Substitutions in a minibinder against a molybdopterin synthase sulfur carrier subunit

The target was the molybdopterin synthase sulfur carrier subunit from a Marinimicrobia bacterium.

Target sequence: MIKVTIKCFSQVKYALGTDELTLEFEMGKTTSQLEQLIREKAHGKLDGISLRVAVNQKYVPNEVELKDGDEVAFIPPVQGG

Starting binder sequence: SLALRILRSILERERDEDGLDASDEKIDAFLRSIEATGRPFSQISRARLERILAQTFAPASVDQLADRMLYFARRHQ

In silico complex, binder last:
Amino acid sequence: MIKVTIKCFSQVKYALGTDELTLEFEMGKTTSQLEQLIREKAHGKLDGISLRVAVNQKYVPNEVELKDGDEVAFIPPVQGG
Amino acid sequence: SLALRILRSILERERDEDGLDASDEKIDAFLRSIEATGRPFSQISRARLERILAQTFAPASVDQLADRMLYFARRHQ
């Protein structure tokens, strides 16, 4: 089992009702699988909103495998883009 | 400084990927205003950062830009 902290900003924060949550997973889960779980937890409130992913305060261009202690942020676009 | 390079990278990414209205001139003006405070980025309050951002970028973008700058840059001063 690994523990991952999710930092929530803007539309993600509003959809989930929190600026931070911690989830536990089996090893081998990826950032894309975590994003899908976050969208499910949002109950459709994030539908149509693109999200960029940062792991440990660095944007990642492609999905990556999650590690114990990782901090992940799902970052919606800035208004105007 | 490392913080200023991170701030520039944030603005360039938002311009290039999300269409933020952030010409090179606007980015340069913002970074000069940060430098003009005479303080490391880690010591600039959110309120002051928002005021500096509002001098250059649309008011609707200020809160989200401040979030990203504080998230990515404050820890690298």
């Amino acid at each position: 089992m690994i523990k991952v902290t999710i930092k929530c900003f803007s539309q993600v924060k509003y959809a989930l009702g929190t600026d931070e949550l911690t989830l536990e997973f089996e090893m081998g889960k990826t950032t894309s699988q975590l994003e899908q779980l976050i969208r499910e937890k949002a109950h459709g409130k994030l539908d149509g909103i693109s999200l960029r992913v940062a792991v440990n305060q660095k944007y990642v261009p492609n999905e990556v495998e999650l590690k114990d202690g990782d901090e992940v942020a799902f970052i919606p676009p800035v208004q105007g883009g | 400084s490392l913080a200023l390079r991170i701030l520039r990278s944030i603005l360039e990414r938002e311009r290039d990927e999300d269409g933020l209205d952030a010409s090179d001139e606007k980015i340069d003006a913002f970074l000069r205003s940060i430098e003009a405070t005479g303080r490391p980025f880690s010591q600039i309050s959110r309120a002051r950062l928002e005021r500096i951002l509002a001098q250059t970028f649309a008011p609707a973008s200020v809160d989200q830009l401040a979030d990203r700058m504080l998230y990515f840059a404050r820890r690298h001063q």

All structures and binding outcomes below came from computed models of the complex, and none was measured.

1. The first trial made E14A in helix 1 of the binder. The starting design could not be placed reliably on the target, so the contacts of E14 were unknown. Against that design, predicted binding was far better. The complex now had a defined arrangement, with A14 just reaching target V78, which suggested that a small nonpolar residue suited this hydrophobic neighbour better than a charged one. The variant became the parent sequence, the best design so far and the base for further substitutions.

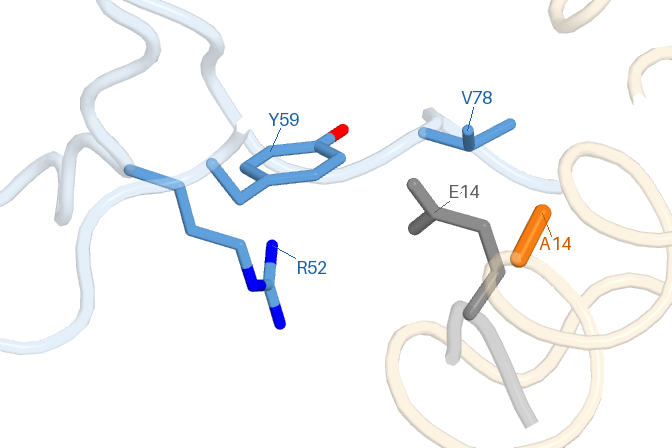
E14A with target R52, Y59 and V78, showing the old side chain in gray, the new one in orange and target residues in blue. Throughout, dashed lines are the polar contacts of just the one model drawn; the description keeps to bonds found in a majority of the models.

2. R68K changed a helix 4 arginine that lay against target F9 and I75, hydrogen-bonded to the backbone of P76 and sat near the similarly charged R52. The prediction was a loss for binding. Lysine rested on target F9, I75 and V78 but formed no hydrogen bond, and giving up a polar contact without a replacement probably caused the decline.

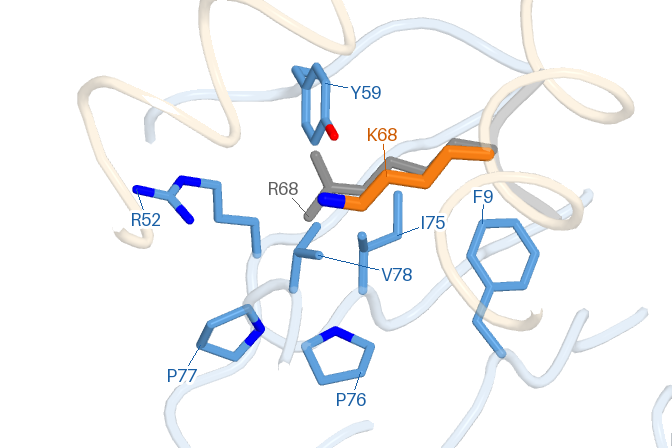
R68K with target F9, R52, I75, P76 and V78.

3. L4A+S61A changed L4 in helix 1, which had no lasting target contact, and S61 in helix 4, which grazed target V78 and Q79. If this pair were made, binding would be expected to suffer. The alanines behaved much like the residues they replaced. Elsewhere, binder D67 gained a hydrogen bond to target S10, while binder D63 lost its salt bridge to target K13 and binder Q64 its packing against S10. The cost may have been indirect, and could not be assigned to either substitution.

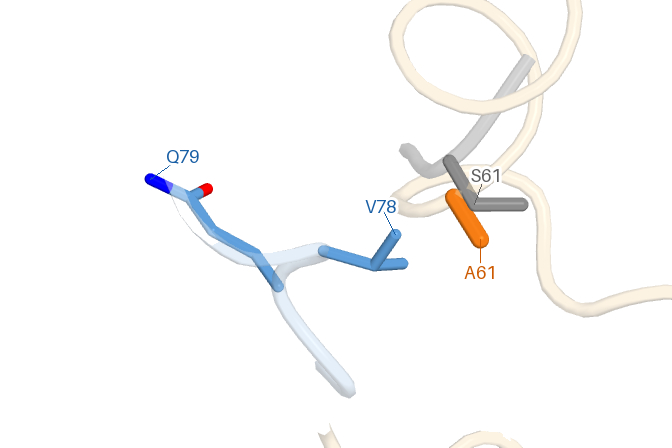
S61A beside target V78 and Q79.

4. D63Y+D67Y replaced two helix 4 aspartates, both salt-bridged to target K13. D63 also hydrogen-bonded to target Y14, while D67 touched target F9 and bonded to the backbone of S10. Modelled engagement of the target waned sharply. Y63 found no stable partner, Y67 kept only the F9 contact, and binder Q64 and R68 lost some packing. Removing both negative charges from around the target lysine was the likely cause.

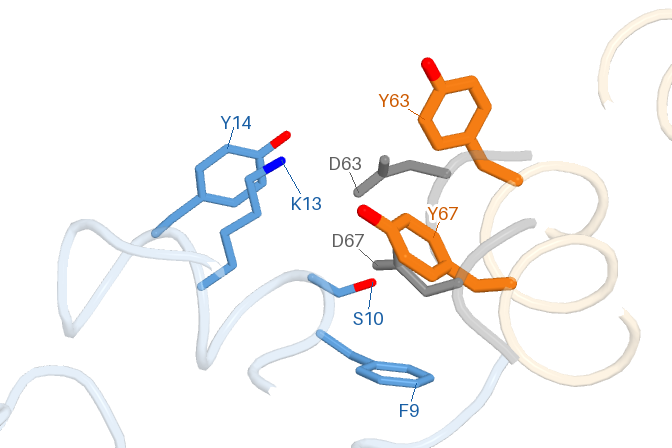
D63Y+D67Y with target F9, S10, K13 and Y14.

5. A14F+R46D+D67E altered the alanine beside target V78, a helix 3 arginine near target K13, and the aspartate that met target F9, S10 and K13. With these substitutions, the binder was predicted to grip far worse than the parent sequence. No dependable model of the complex emerged. Crowding at position 14 or an overlong acid at 67 was plausible, but the three effects could not be separated.

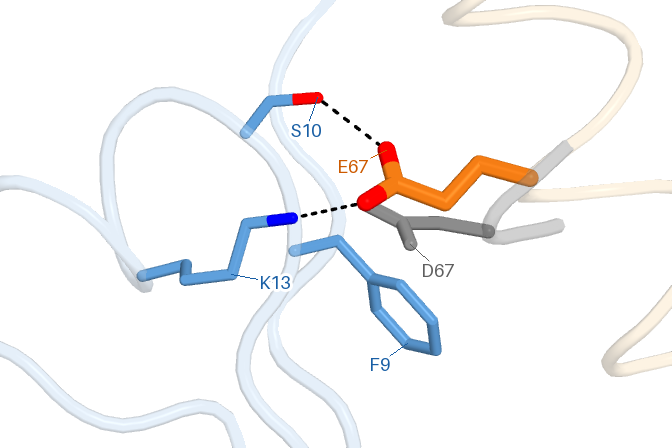
D67E with target F9, S10 and K13.

6. R68W+Y71F+R75Y changed helix 4 and the loop after it. R68 contacted target F9, I75 and P76; Y71 lay across target K7, F9, Q57, E71 and A73; and R75 skimmed target Q57 and E71. Compared with the parent sequence, computed binding was judged worse. W68 covered the same three residues without the hydrogen bond, and both F71 and Y75 lost touch with target E71. Binder D63 also lost its bonds to target K13 and Y14, so the added bulk may have shifted the helix.

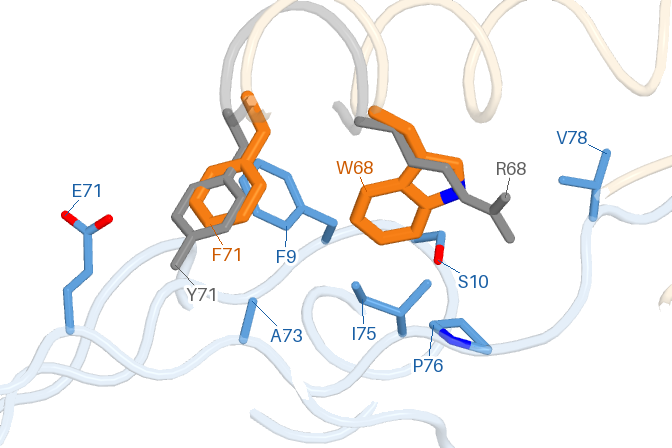
R68W+Y71F with target F9, E71, A73, I75 and P76.

7. Q64F+F72E involved two helix 4 residues. Q64 hydrogen-bonded to target S10 and the backbone of P76 and P77, and F72 nestled against target A54, Q57, Y59 and I75. Relative to the parent sequence, the prediction was far worse. The binder could no longer be positioned with confidence. Either change could have been responsible, since one removed a hydrogen-bonding amide and the other put a charge on a largely nonpolar patch.

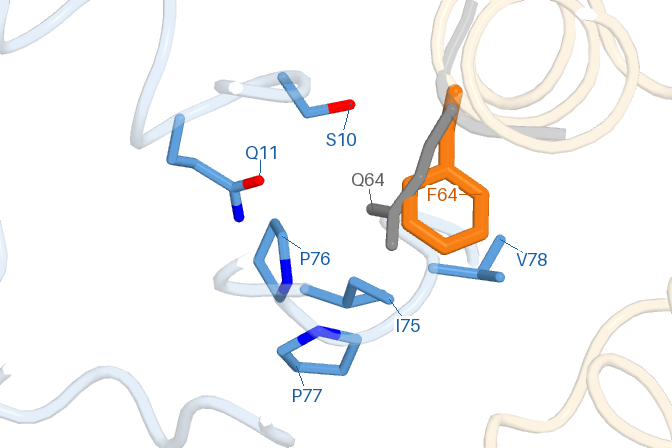
Q64F with target S10, P76, P77 and V78.

8. E17S+F72L replaced a helix 1 glutamate salt-bridged to target R52, along with the phenylalanine on target A54, Q57, Y59 and I75. As modelled, this was a large loss for binding. There was no trustworthy complex from which to read contacts. Leucine may have covered the patch less well than a flat ring, although the trial did not isolate that effect.

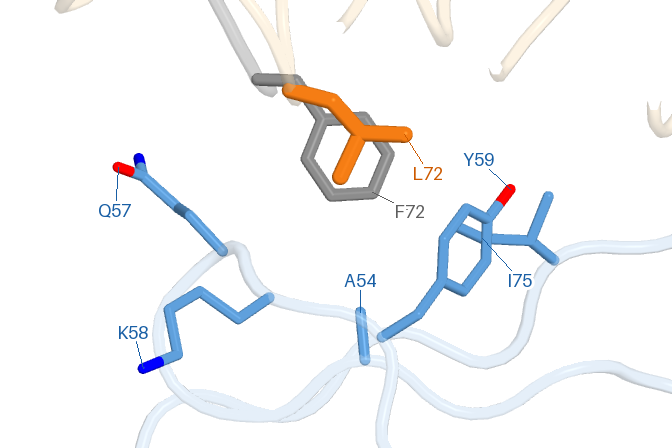
F72L with target A54, Q57, Y59 and I75.

9. E17Y changed only the glutamate that leaned on target R52 and paired with its charge. If it were made, binding would be expected to weaken greatly. Tyrosine hardly reached R52, and neighbouring binder D18 lost its own salt bridge to that arginine. Binder R68 also left target F9, and a few new contacts elsewhere did not compensate. The large ring may have done its harm by disturbing these other interactions.

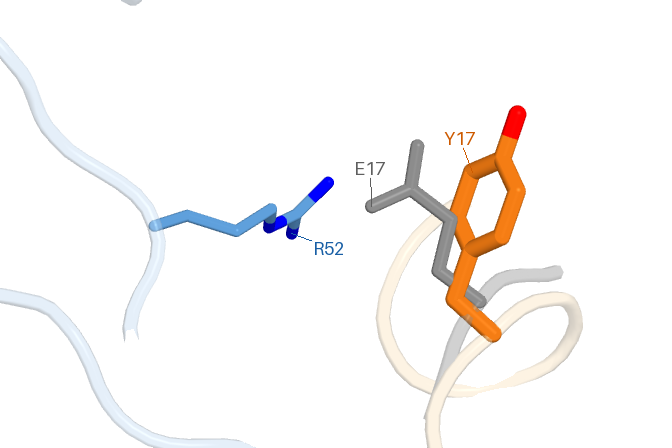
E17Y beside target R52.

10. S61A+Q64N+R68Q ran along helix 4. S61 grazed target V78 and Q79, Q64 bonded to target S10, P76 and P77, and R68 lay on target F9 and I75 near R52. Predicted engagement intensified greatly, and the variant became the parent sequence. A61 stayed peripheral, the shorter N64 kept the glutamine's hydrogen bonds, and Q68 retained its packing while trading the bond to target P76 for one to Y59. A compact amide at 64 and relief of charge repulsion at 68 may both have helped, though neither was tested alone.

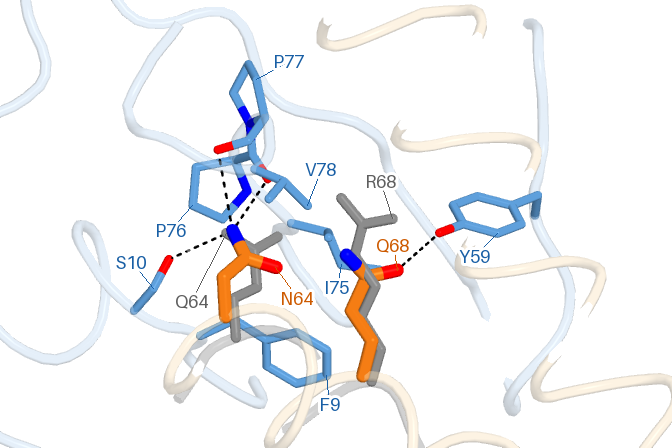
Q64N+R68Q with target F9, S10, Y59, I75, P76 and P77.

11. Y71F+R75D changed a tyrosine that hydrogen-bonded to target E71 at the edge of a broad contact patch, and a loop arginine that brushed target Q57. With this pair, the binder was predicted to grip better, and both substitutions entered the parent sequence. F71 gave up the bond to E71 but extended its packing to target A54, while D75 hydrogen-bonded to target Q57. The gain could have come from a better-seated ring, the new polar contact or both.

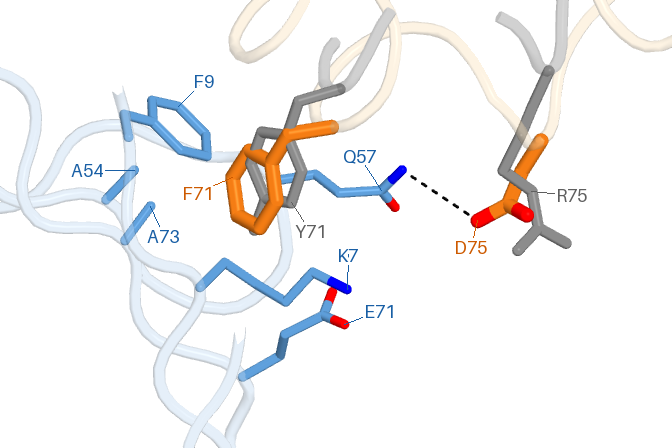
Y71F+R75D with target K7, F9, A54, Q57, E71 and A73.

12. N64V replaced the amide that bonded to target S10 and the backbone of P76 and P77. Set against the parent sequence, modelled binding was judged far worse. Valine still touched target S10 and V78 but made none of those hydrogen bonds, and binder Q68 lost its bond to target Y59. Filling the space was apparently not enough at a position facing exposed polar groups.

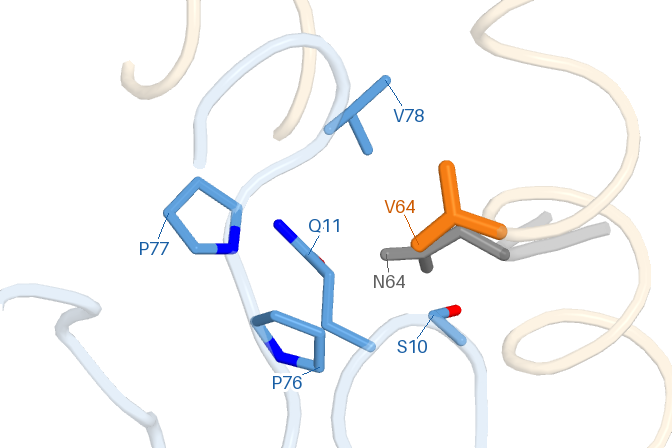
N64V with target S10, P76, P77 and V78.

13. A14L+D21I changed the alanine resting on target V78 and a loop aspartate with no consistent target contact. The computed result was worse than for the parent sequence. L14 still met V78, I21 reached target G81, and binder L20 also settled against V78. These added contacts did not explain the decline.

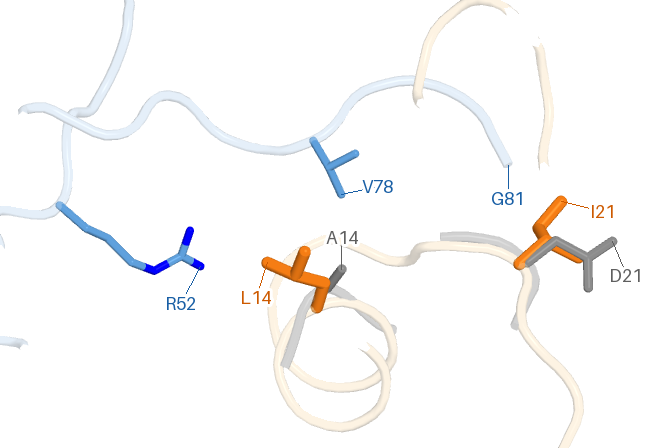
A14L+D21I with target R52, V78 and G81.

14. D18E+D63E+Q68K spanned helices 1 and 4. D18 paired with target R52 and contacted P77 and V78, D63 bonded to target K13 and Y14, and Q68 bonded to target Y59. The models pointed to a large loss for binding. E63 kept its bonds, but E18 lost the salt bridge, K68 lost the hydrogen bond, and binder N64 no longer packed against target S10. Those losses probably added up, and position 18 suggested that length can matter even when charge is conserved.

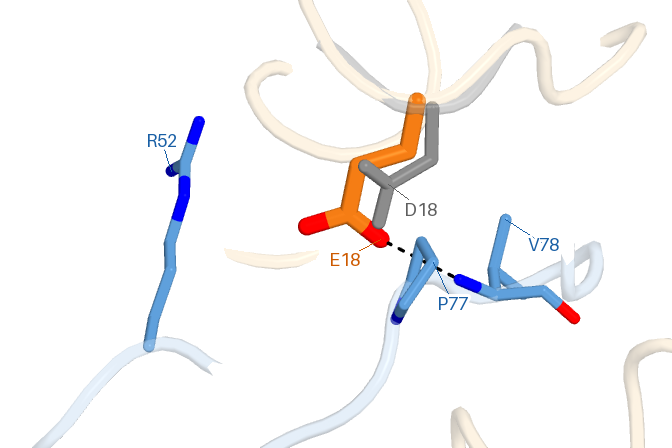
D18E with target R52, P77 and V78.

15. S1Q+N64T+F71Y changed the binder's first residue, which had no regular target partner, the asparagine bonded to target S10, P76 and P77, and the ring lying across target F9, A54 and their neighbours. If these were made, binding would be expected to fall steeply. Q1 stayed free, T64 bonded to S10 but not to the target backbone, and Y71 regained its bond to target E71 while leaving A54. Binder D63 also lost its salt bridge. The missing backbone bonds echoed N64V and were a plausible contributor.

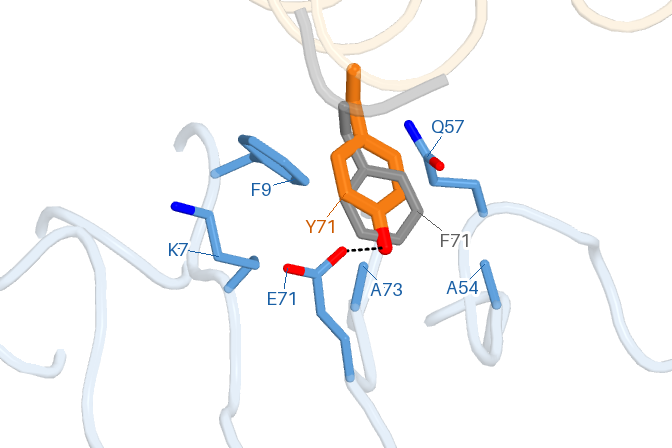
F71Y with target K7, F9, A54, Q57, E71 and A73.

16. E17V replaced the glutamate that lay against target R52 in a salt bridge. Predicted engagement persisted about unchanged, and the parent sequence was kept. Valine only brushed R52, so this salt bridge appeared dispensable. Unlike tyrosine, the smaller valine left the bridge from binder D18 intact, which may explain their different outcomes.

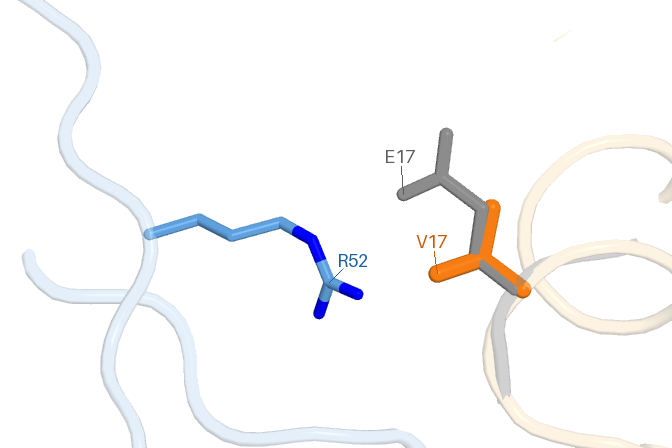
E17V beside target R52.

17. D63N+D75H changed the aspartate bonded to target K13 and Y14 and the loop aspartate bonded to target Q57. With this pair, the modelled grip was far worse. N63 hydrogen-bonded to both partners but could not form a salt bridge, and H75 scarcely touched Q57. Charge at 63 probably mattered, although the loss at 75 may have shared the blame.

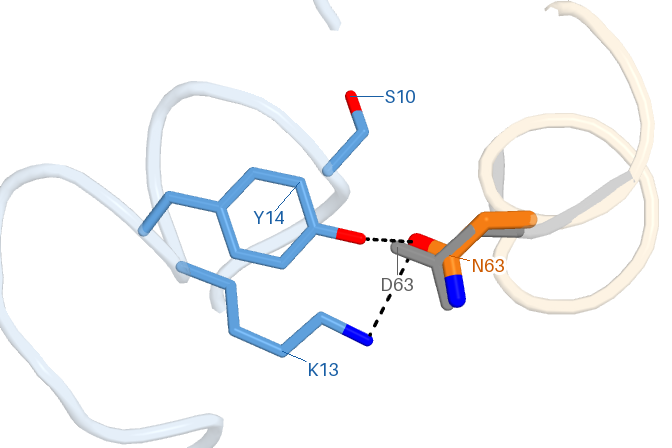
D63N with target S10, K13 and Y14.

18. L65Y+F72Y changed a helix 4 leucine on target V78 and the phenylalanine on target A54, Q57, Y59 and I75. Compared with the parent sequence, predicted binding was judged far worse. The models gave no reliable placement for the binder. One or both sites may have lacked room for a larger, more polar side chain.

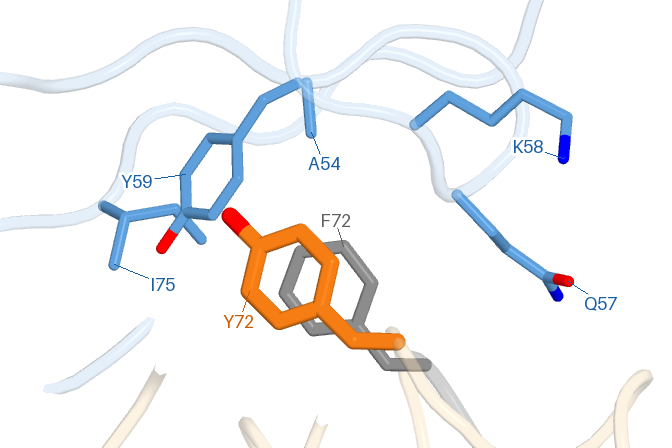
F72Y with target A54, Q57, Y59 and I75.

19. R74K replaced a helix 4 arginine salt-bridged to target E71. Against the parent sequence, computed binding was about equivalent, and the substitution was not carried forward. Lysine made no persistent target contact, and binder R13 no longer sat close to the like charge of target R52. The bridge may have contributed little, or reduced repulsion may have offset its loss.

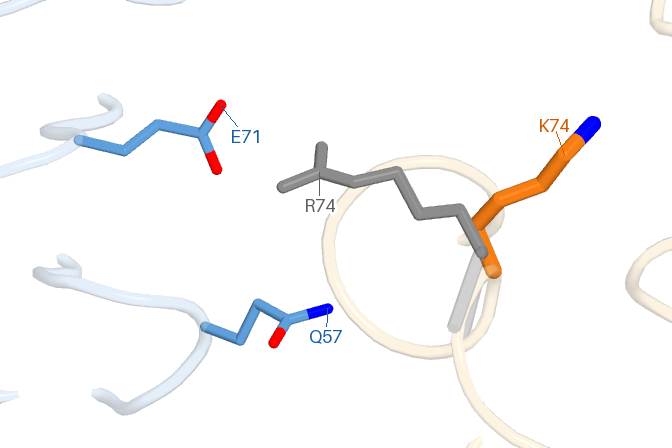
R74K with target Q57 and E71.

The best design overall was the variant from trial 11. It carried E14A+S61A+Q64N+R68Q+Y71F+R75D, had a confidently modelled interface and was predicted to bind far better than the starting design.

Final binder sequence: SLALRILRSILERARDEDGLDASDEKIDAFLRSIEATGRPFSQISRARLERILAQTFAPAAVDNLADQMLFFARDHQ

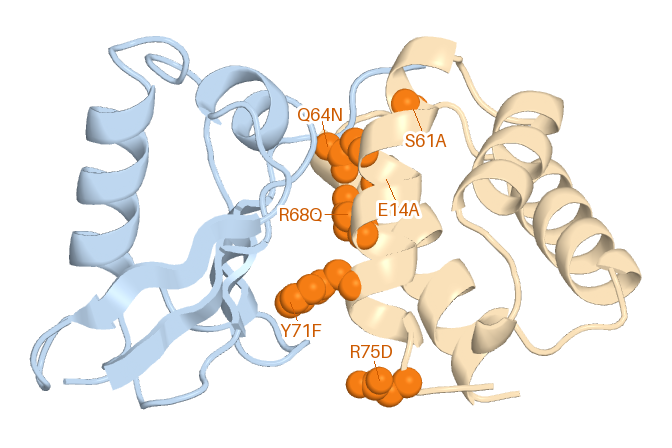
The whole final complex, with the target in pale blue, the binder in pale orange and side chains that differ from the start as orange spheres.

The predictions favored an interface carried mainly by binder helix 4. At one end, they favored aspartates at 63 and 67 around target K13, and a short amide at 64 able to bond to target S10 and the backbone of P76 and P77. Further along, they favored neutral glutamine at 68, which combined packing with a bond to target Y59, and phenylalanines at 71 and 72 over the surface around target F9, A54 and I75. Aspartate at 75 added a bond to target Q57. Helix 1 supported this with a small alanine at 14, which joined binder L65 against target V78, and an aspartate at 18 paired with target R52. The preferences at 14 and 64 had support from single substitutions, while most others were inferred from combinations.

The predictions disfavored glutamate at binder position 14, tyrosine at 17, loss of the amide at 64 and lysine at 68. Combinations that neutralized D63, enlarged A14 or replaced F72 also fared poorly. The salt bridges from binder E17 and R74 could each be given up with little predicted effect, so those positions offered some freedom.